The target is the HicB-like antitoxin of toxin-antitoxin system domain-containing protein.

Target sequence: MPVKYELIIYWSESDQAFIVEVPELPGCMADGQTYVEAVTNAEIIIREWIETAQELGRDIPTPKGRLIYA

Starting nanobody, numbered sequentially along the chain: QVQLVESGGGLVQAGGSLRLSCAASGFTDGIYWRAWFRRAPGKEREFVAAINVLFGDTFYTDSVKGRFTISRDHAKNTVSLQMNSLRPEDTAVYYCAAARIYGEDGDERVFKYWGQGTRVTVSA

Predicted structure:
Amino acid sequence: MPVKYELIIYWSESDQAFIVEVPELPGCMADGQTYVEAVTNAEIIIREWIETAQELGRDIPTPKGRLIYA
Amino acid sequence: QVQLVESGGGLVQAGGSLRLSCAASGFTDGIYWRAWFRRAPGKEREFVAAINVLFGDTFYTDSVKGRFTISRDHAKNTVSLQMNSLRPEDTAVYYCAAARIYGEDGDERVFKYWGQGTRVTVSA
Repeated sequence: MPVKYELIIYWSESDQAFIVEVPELPGCMADGQTYVEAVTNAEIIIREWIETAQELGRDIPTPKGRLIYA
Repeated sequence: QVQLVESGGGLVQAGGSLRLSCAASGFTDGIYWRAWFRRAPGKEREFVAAINVLFGDTFYTDSVKGRFTISRDHAKNTVSLQMNSLRPEDTAVYYCAAARIYGEDGDERVFKYWGQGTRVTVSA
């Protein structure tokens, strides 16, 4: 199933990787050597975050579904 | 597999300082969180401190704030716990742990990788 959280993607010189931040999910991030790899890893990590939150009975934020720039 | 090895434990008098180190080796891709937990004799393991190794964000249990500092070594894939103003109640086996995700809440259940522990004894 597709995840709908906002992703922020950028190149990190110190880590030599593309970083994906998921601002709506605390402690959730991913990286990769290409945009596609980083996003693929982010989808995996987001699902793990949600599954863990469900197992532990924690709140799962509702995706806002809006553009940051506006 | 990720392997975590703690070092730096020992005997110290109250008011003293120790620095613990945790070296991570093996396949660490995607494992962004490092933490220290501790277990005092006869007690359950409790959260001490955590750090995100990409961003450097840190989190501490209240009883160690201002006394303990968790930090990372950018080049060596290590994290350290600087423990100052030690008290006898800080006596415990200290464990390094790692996780792919962490809800920033001290919950050890998300940590999948653990070291064997290093003993810290703080005498009066």

All structures and effects on binding here come from a model that predicts and scores the interface, and none is measured.

## Round 1: Gly103Lys

Gly103Lys, in the binder's CDR3, is predicted to impair binding. The glycine only grazes target Pro26, and with lysine the model cannot place the nanobody reliably. A positive charge near target Arg58 may be the trouble. The starting design remains the running best.

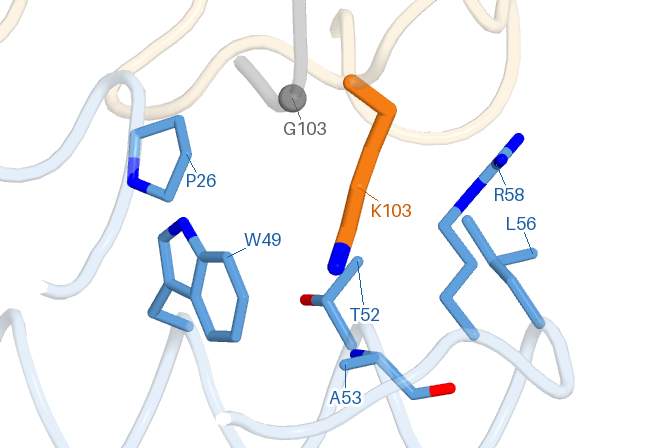
Gly103Lys laid onto the earlier pose, with the old side chain gray, the new one orange, and target Pro26, Trp49, Thr52, Ala53, Leu56 and Arg58 blue. Only one of the repeated predictions is pictured each time, with dashes for its possible hydrogen bonds; a bond that most other predictions lack is treated as absent in the text.

## Round 2: Glu104Lys

Next door, Glu104Lys scores below the running best. The glutamate makes only glancing contact with target Pro26 and Gly27, and the lysine variant has no dependable docking. Such light contacts do not explain the loss.

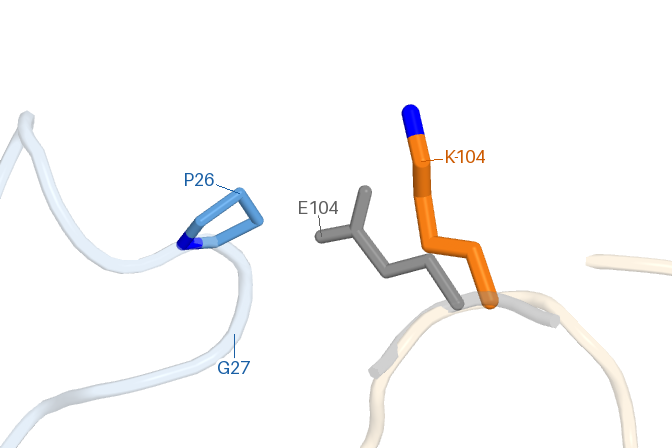
Glu104Lys beside target Pro26 and Gly27.

## Round 3: Tyr32Asp

Predicted affinity is lower with Tyr32Asp in CDR1. The tyrosine lies against target strand residues Met29, Ala30 and Asp31, hydrogen bonding to both the backbone and side chain of Asp31. With aspartate the pose becomes uncertain, plausibly because the ring is gone and one acid would face another.

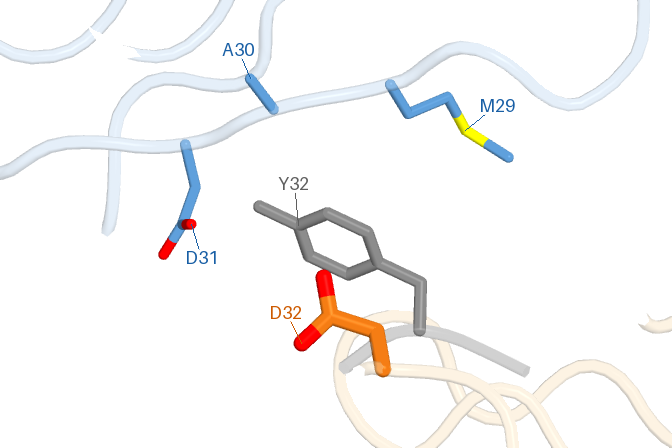
Tyr32Asp with target Met29, Ala30 and Asp31.

## Round 4: Tyr32Met

Tyr32Met ranks worse than the running best. Methionine is hydrophobic but cannot reproduce the tyrosine's hydrogen bonding to target Asp31, and no convincing complex emerges. A greasy side chain alone seems insufficient here.

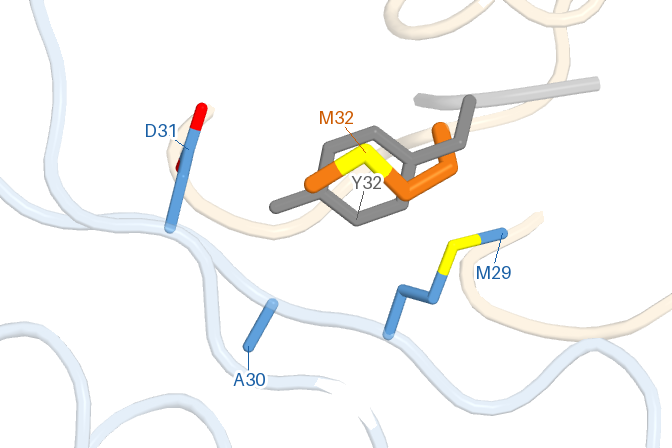
Tyr32Met alongside target Met29, Ala30 and Asp31.

## Round 5: Tyr32Trp

The replacement Tyr32Trp is predicted to be deleterious. Tryptophan keeps an aromatic face, yet the binding mode becomes unclear. Its larger ring and differently placed donor probably cannot match the way tyrosine fits target Met29 through Asp31.

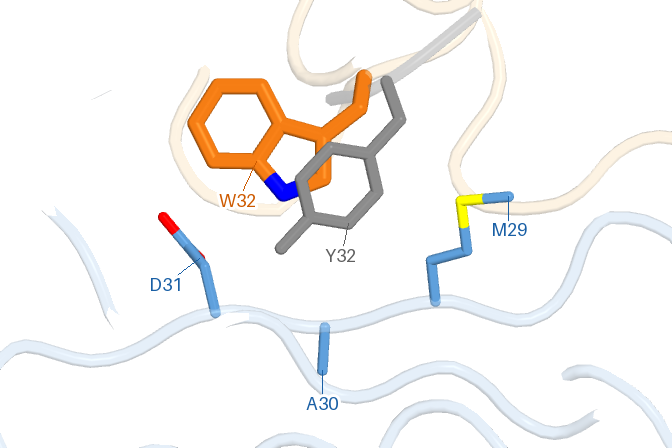
Tyr32Trp near target Met29, Ala30 and Asp31.

## Round 6: Tyr32Gly

Tyr32Gly scores below the running best. Glycine removes the whole side chain that meets the target strand, and the model no longer settles on a pose. Added flexibility in CDR1 could compound the loss.

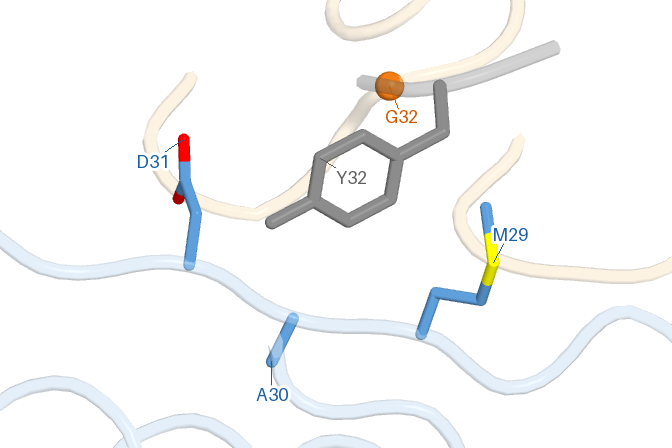
Tyr32Gly and target Met29, Ala30 and Asp31.

## Round 7: Ile101Arg

In CDR3, Ile101Arg is predicted to impair binding. The isoleucine rests against Trp49 and Thr52 on the target helix, whereas the arginine variant cannot be placed with confidence. This patch probably prefers a compact nonpolar group to a long, charged one.

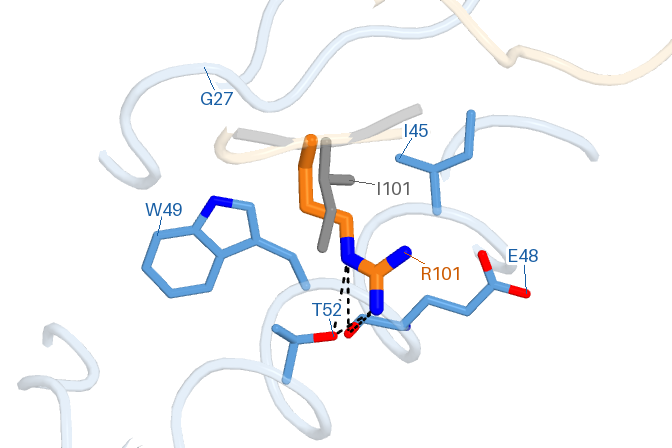
Ile101Arg with target Gly27, Ile45, Glu48, Trp49 and Thr52.

## Round 8: Tyr32Lys

With Tyr32Lys, predicted affinity is lower. Lysine could in principle pair with target Asp31, but there is no trustworthy pose to show it. Opposite charge is apparently no substitute for the tyrosine's packing and hydrogen bonds.

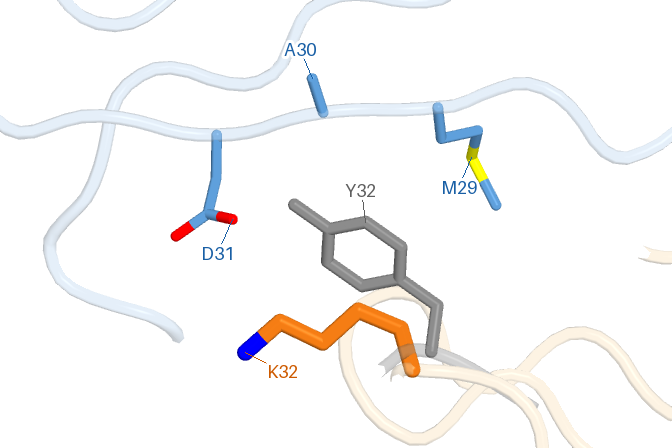
Tyr32Lys beside target Met29, Ala30 and Asp31.

## Round 9: Arg109Ile

Arg109Ile, in CDR3, ranks worse. The arginine leans on target Leu56 while sitting close to the like charge of target Arg58. Isoleucine would remove that repulsion, yet the docking becomes unreliable. The contacts leave this unexplained, though the arginine may help hold its own loop in shape.

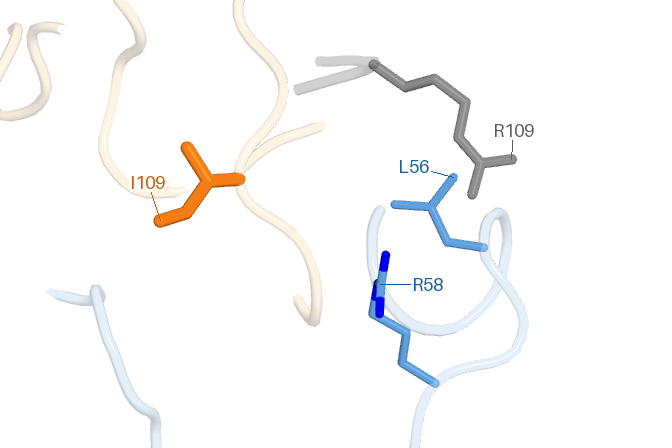
Arg109Ile laid onto the earlier pose, with target Leu56 and Arg58.

## Round 10: Asp105Gln

The CDR3 replacement Asp105Gln is predicted to be neutral and is not carried forward. The aspartate forms a salt bridge with target Arg58, while glutamine finds no consistent partner. That bridge looks dispensable, perhaps because binder Asp107 also pairs with the same arginine.

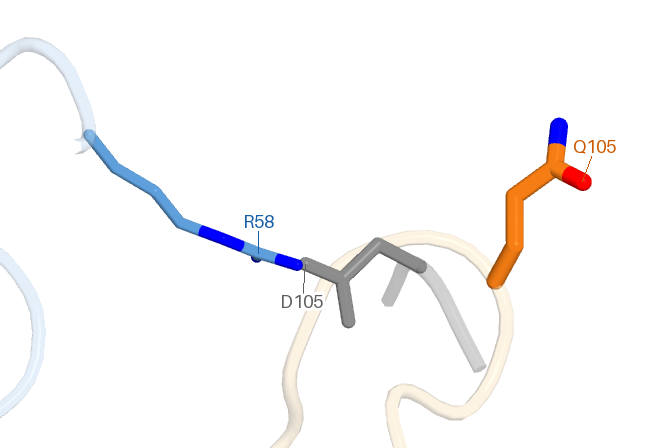
Asp105Gln and target Arg58.

## Round 11: Gly103Asn

Gly103Asn scores level with the running best, so glycine stays. Asparagine keeps the light touch on target Pro26 and also brushes Trp49, while binder Tyr102 gains a backbone-to-backbone hydrogen bond with target Gly27. A small polar residue seems to be tolerated without burying enough surface to help.

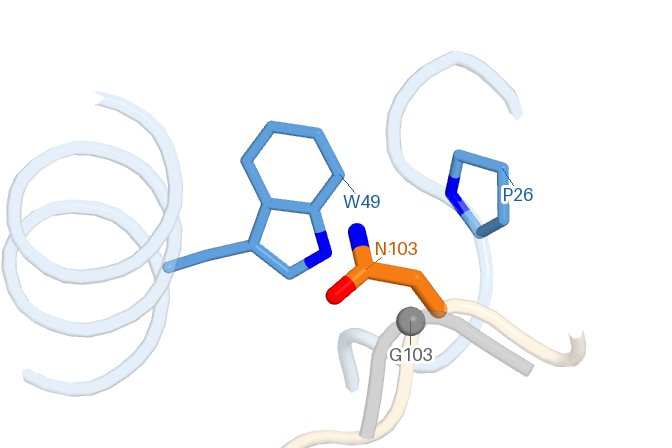
Gly103Asn near target Pro26 and Trp49.

## Round 12: Ile101His

Ile101His is predicted to be deleterious. Where isoleucine sits against target Trp49 and Thr52, histidine leaves the complex poorly defined. Taken with the arginine result, this suggests that the helix face disfavors polar side chains here.

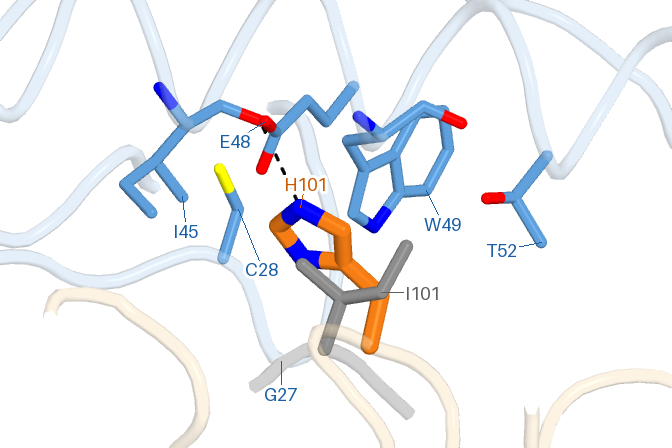
Ile101His with target Gly27, Cys28, Ile45, Glu48, Trp49 and Thr52.

## Round 13: Leu54Ile

Leu54Ile, in CDR2, is predicted to improve binding and becomes the running best. Leucine contacts target Asp15, Ile19 and Met29, and isoleucine keeps only Asp15 and Met29. Binder Trp33 and Asn52 also lose their packing against Met29, so the contacts do not account for the gain. The beta-branched side chain may simply suit the loop's conformation.

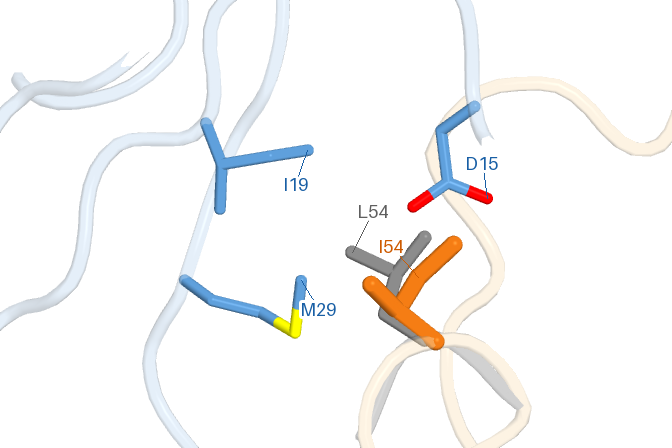
Leu54Ile beside target Asp15, Ile19 and Met29.

## Round 14: Tyr32Thr

Made on the Ile54 design, Tyr32Thr ranks far worse. In this background the tyrosine reaches target Ile45 as well as Met29, Ala30 and Asp31, spanning helix and strand. The threonine variant has no reliable placement. It retains a hydroxyl, but presumably on too short a side chain to do the same work.

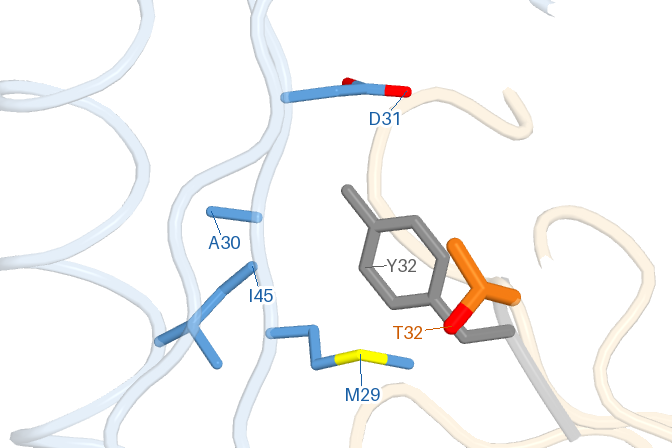
Tyr32Thr with target Met29, Ala30, Asp31 and Ile45.

## Round 15: Phe55Leu

Predicted affinity is higher with Phe55Leu in CDR2, which joins Ile54 in the running best. Phenylalanine covers Ile19, Glu21 and Met29 on the target's strands, and leucine keeps the latter two. Elsewhere, binder Arg100 now packs against its salt-bridge partner, target Glu48. The smaller side chain may let the nanobody seat more comfortably.

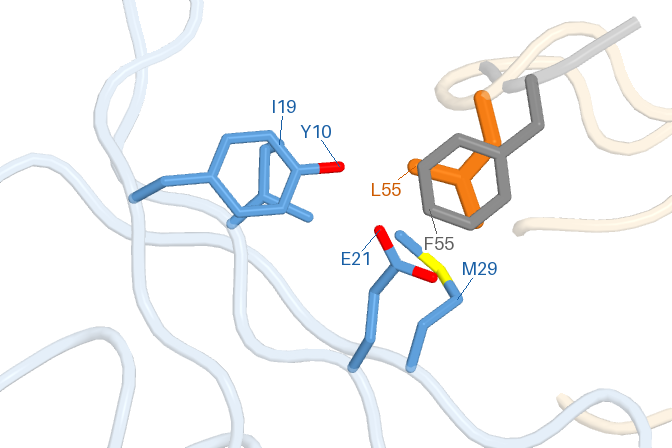
Phe55Leu near target Tyr10, Ile19, Glu21 and Met29.

## Round 16: Gly103Phe

Gly103Phe is predicted to be beneficial and is carried forward with Ile54 and Leu55. Glycine merely skims target Pro26, but the phenyl ring lies against target Trp49, Thr52, Ala53, Leu56 and Arg58. The gain probably comes from covering a largely nonpolar surface at the end of the helix that glycine leaves unused.

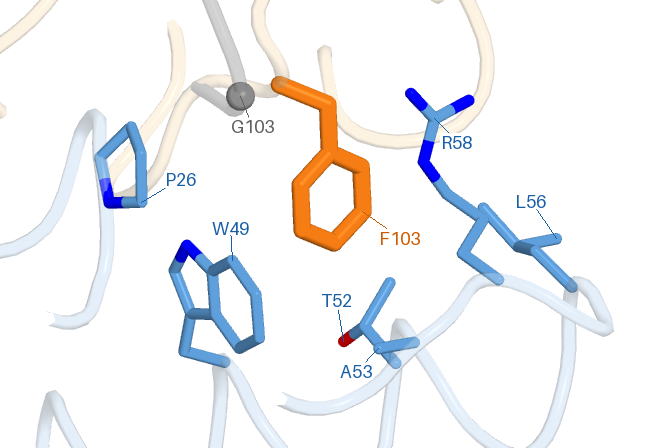
Gly103Phe with target Pro26, Trp49, Thr52, Ala53, Leu56 and Arg58.

## Round 17: Asn52Ser

Asn52Ser, in CDR2, ranks about the same as the running best and is not kept. The asparagine is by now back in contact with target Met29, and serine touches it too. Binder Trp33 gains packing with Met29, and binder Ile54 with target Ile19 and Ala30, but these additions bring no clear predicted benefit.

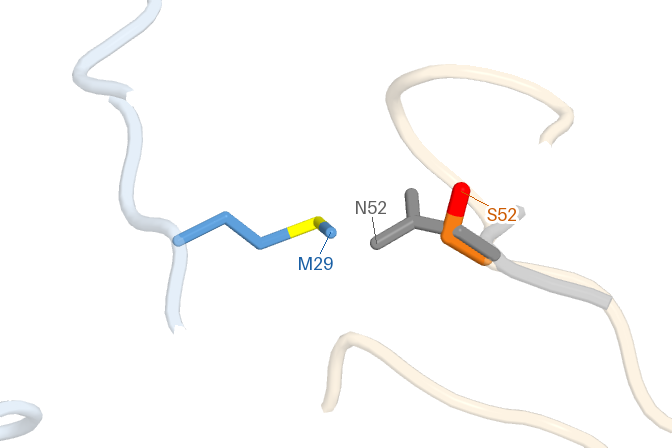
Asn52Ser beside target Met29.

## Round 18: Asp105Glu

Asp105Glu leaves predicted affinity essentially unchanged, so aspartate stays. Despite keeping the charge, glutamate loses the salt bridge to target Arg58 and makes no persistent contact. Binder Glu104 also loses its packing with target Pro26. As with glutamine, the bridge from this position appears to matter little.

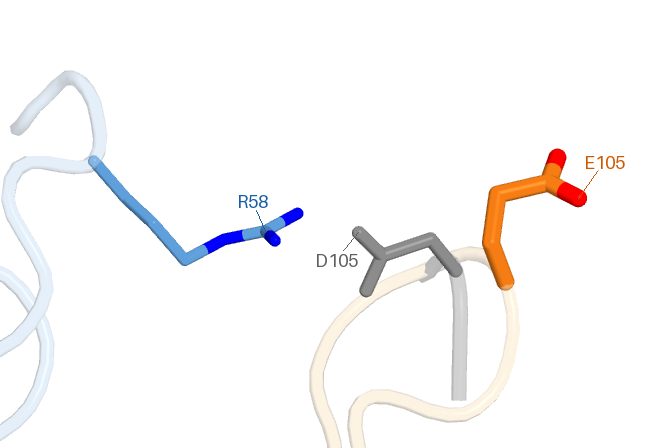
Asp105Glu and target Arg58.

## Round 19: Phe103Arg

Phe103Arg scores below the running best, which keeps its phenylalanine. Arginine still meets target Trp49 and Arg58 but gives up Thr52, Ala53 and Leu56, and binder Glu104 loses its packing with target Pro26. Poorer coverage of the helix and a like charge beside Arg58 are the likely costs, consistent with the earlier lysine result.

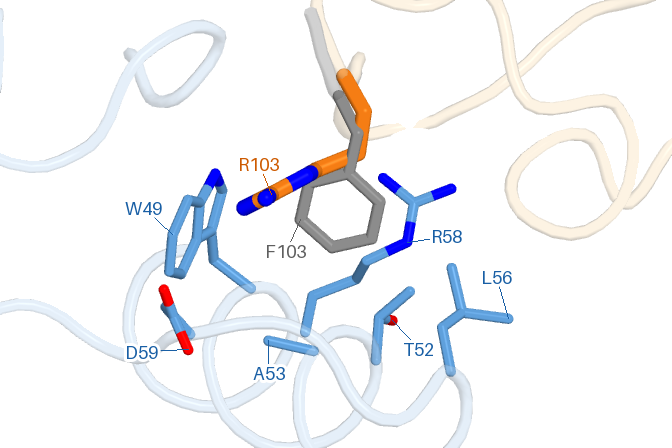
Phe103Arg with target Trp49, Thr52, Ala53, Leu56, Arg58 and Asp59.

## The final design

The best design overall is Leu54Ile/Phe55Leu/Gly103Phe. It ranks far better than the start, and its interface is predicted with confidence.

Final sequence: QVQLVESGGGLVQAGGSLRLSCAASGFTDGIYWRAWFRRAPGKEREFVAAINVILGDTFYTDSVKGRFTISRDHAKNTVSLQMNSLRPEDTAVYYCAAARIYFEDGDERVFKYWGQGTRVTVSA

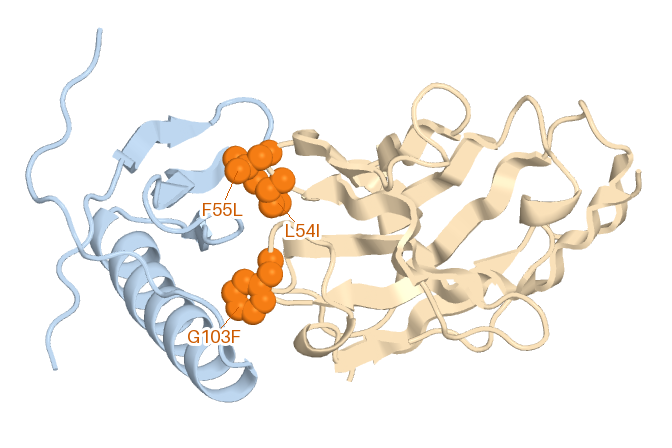
The whole final complex, with the target pale blue, the binder pale orange and the side chains that differ from the start as orange spheres.

## What this target wants

On the target helix, the predictions favor nonpolar side chains from CDR3. Binder Ile101 meets target Ile45, Trp49 and Thr52, and binder Phe103 covers the patch from Trp49 to Arg58. Along the target's Met29 to Asp31 strand, they favor tyrosine at binder position 32, probably for its combination of ring packing and hydrogen bonding. Every replacement tried there ranks worse. Around target Met29, the preference is for medium-sized aliphatic residues in CDR2, with isoleucine at 54 and leucine at 55.

Polar contacts accompany this packing in the model. Binder Trp33 and Tyr102 hydrogen bond to the backbone of target Gly27, binder Arg100 pairs with target Glu48, and binder Asp107 with target Arg58, though no replacement tests their importance. Binder position 105 tolerates glutamine or glutamate, and position 52 tolerates serine.

The predictions argue against positive charge at binder positions 101, 103 and 104, and against histidine at 101. They also favor arginine over isoleucine at binder position 109, despite the like charge of target Arg58 nearby.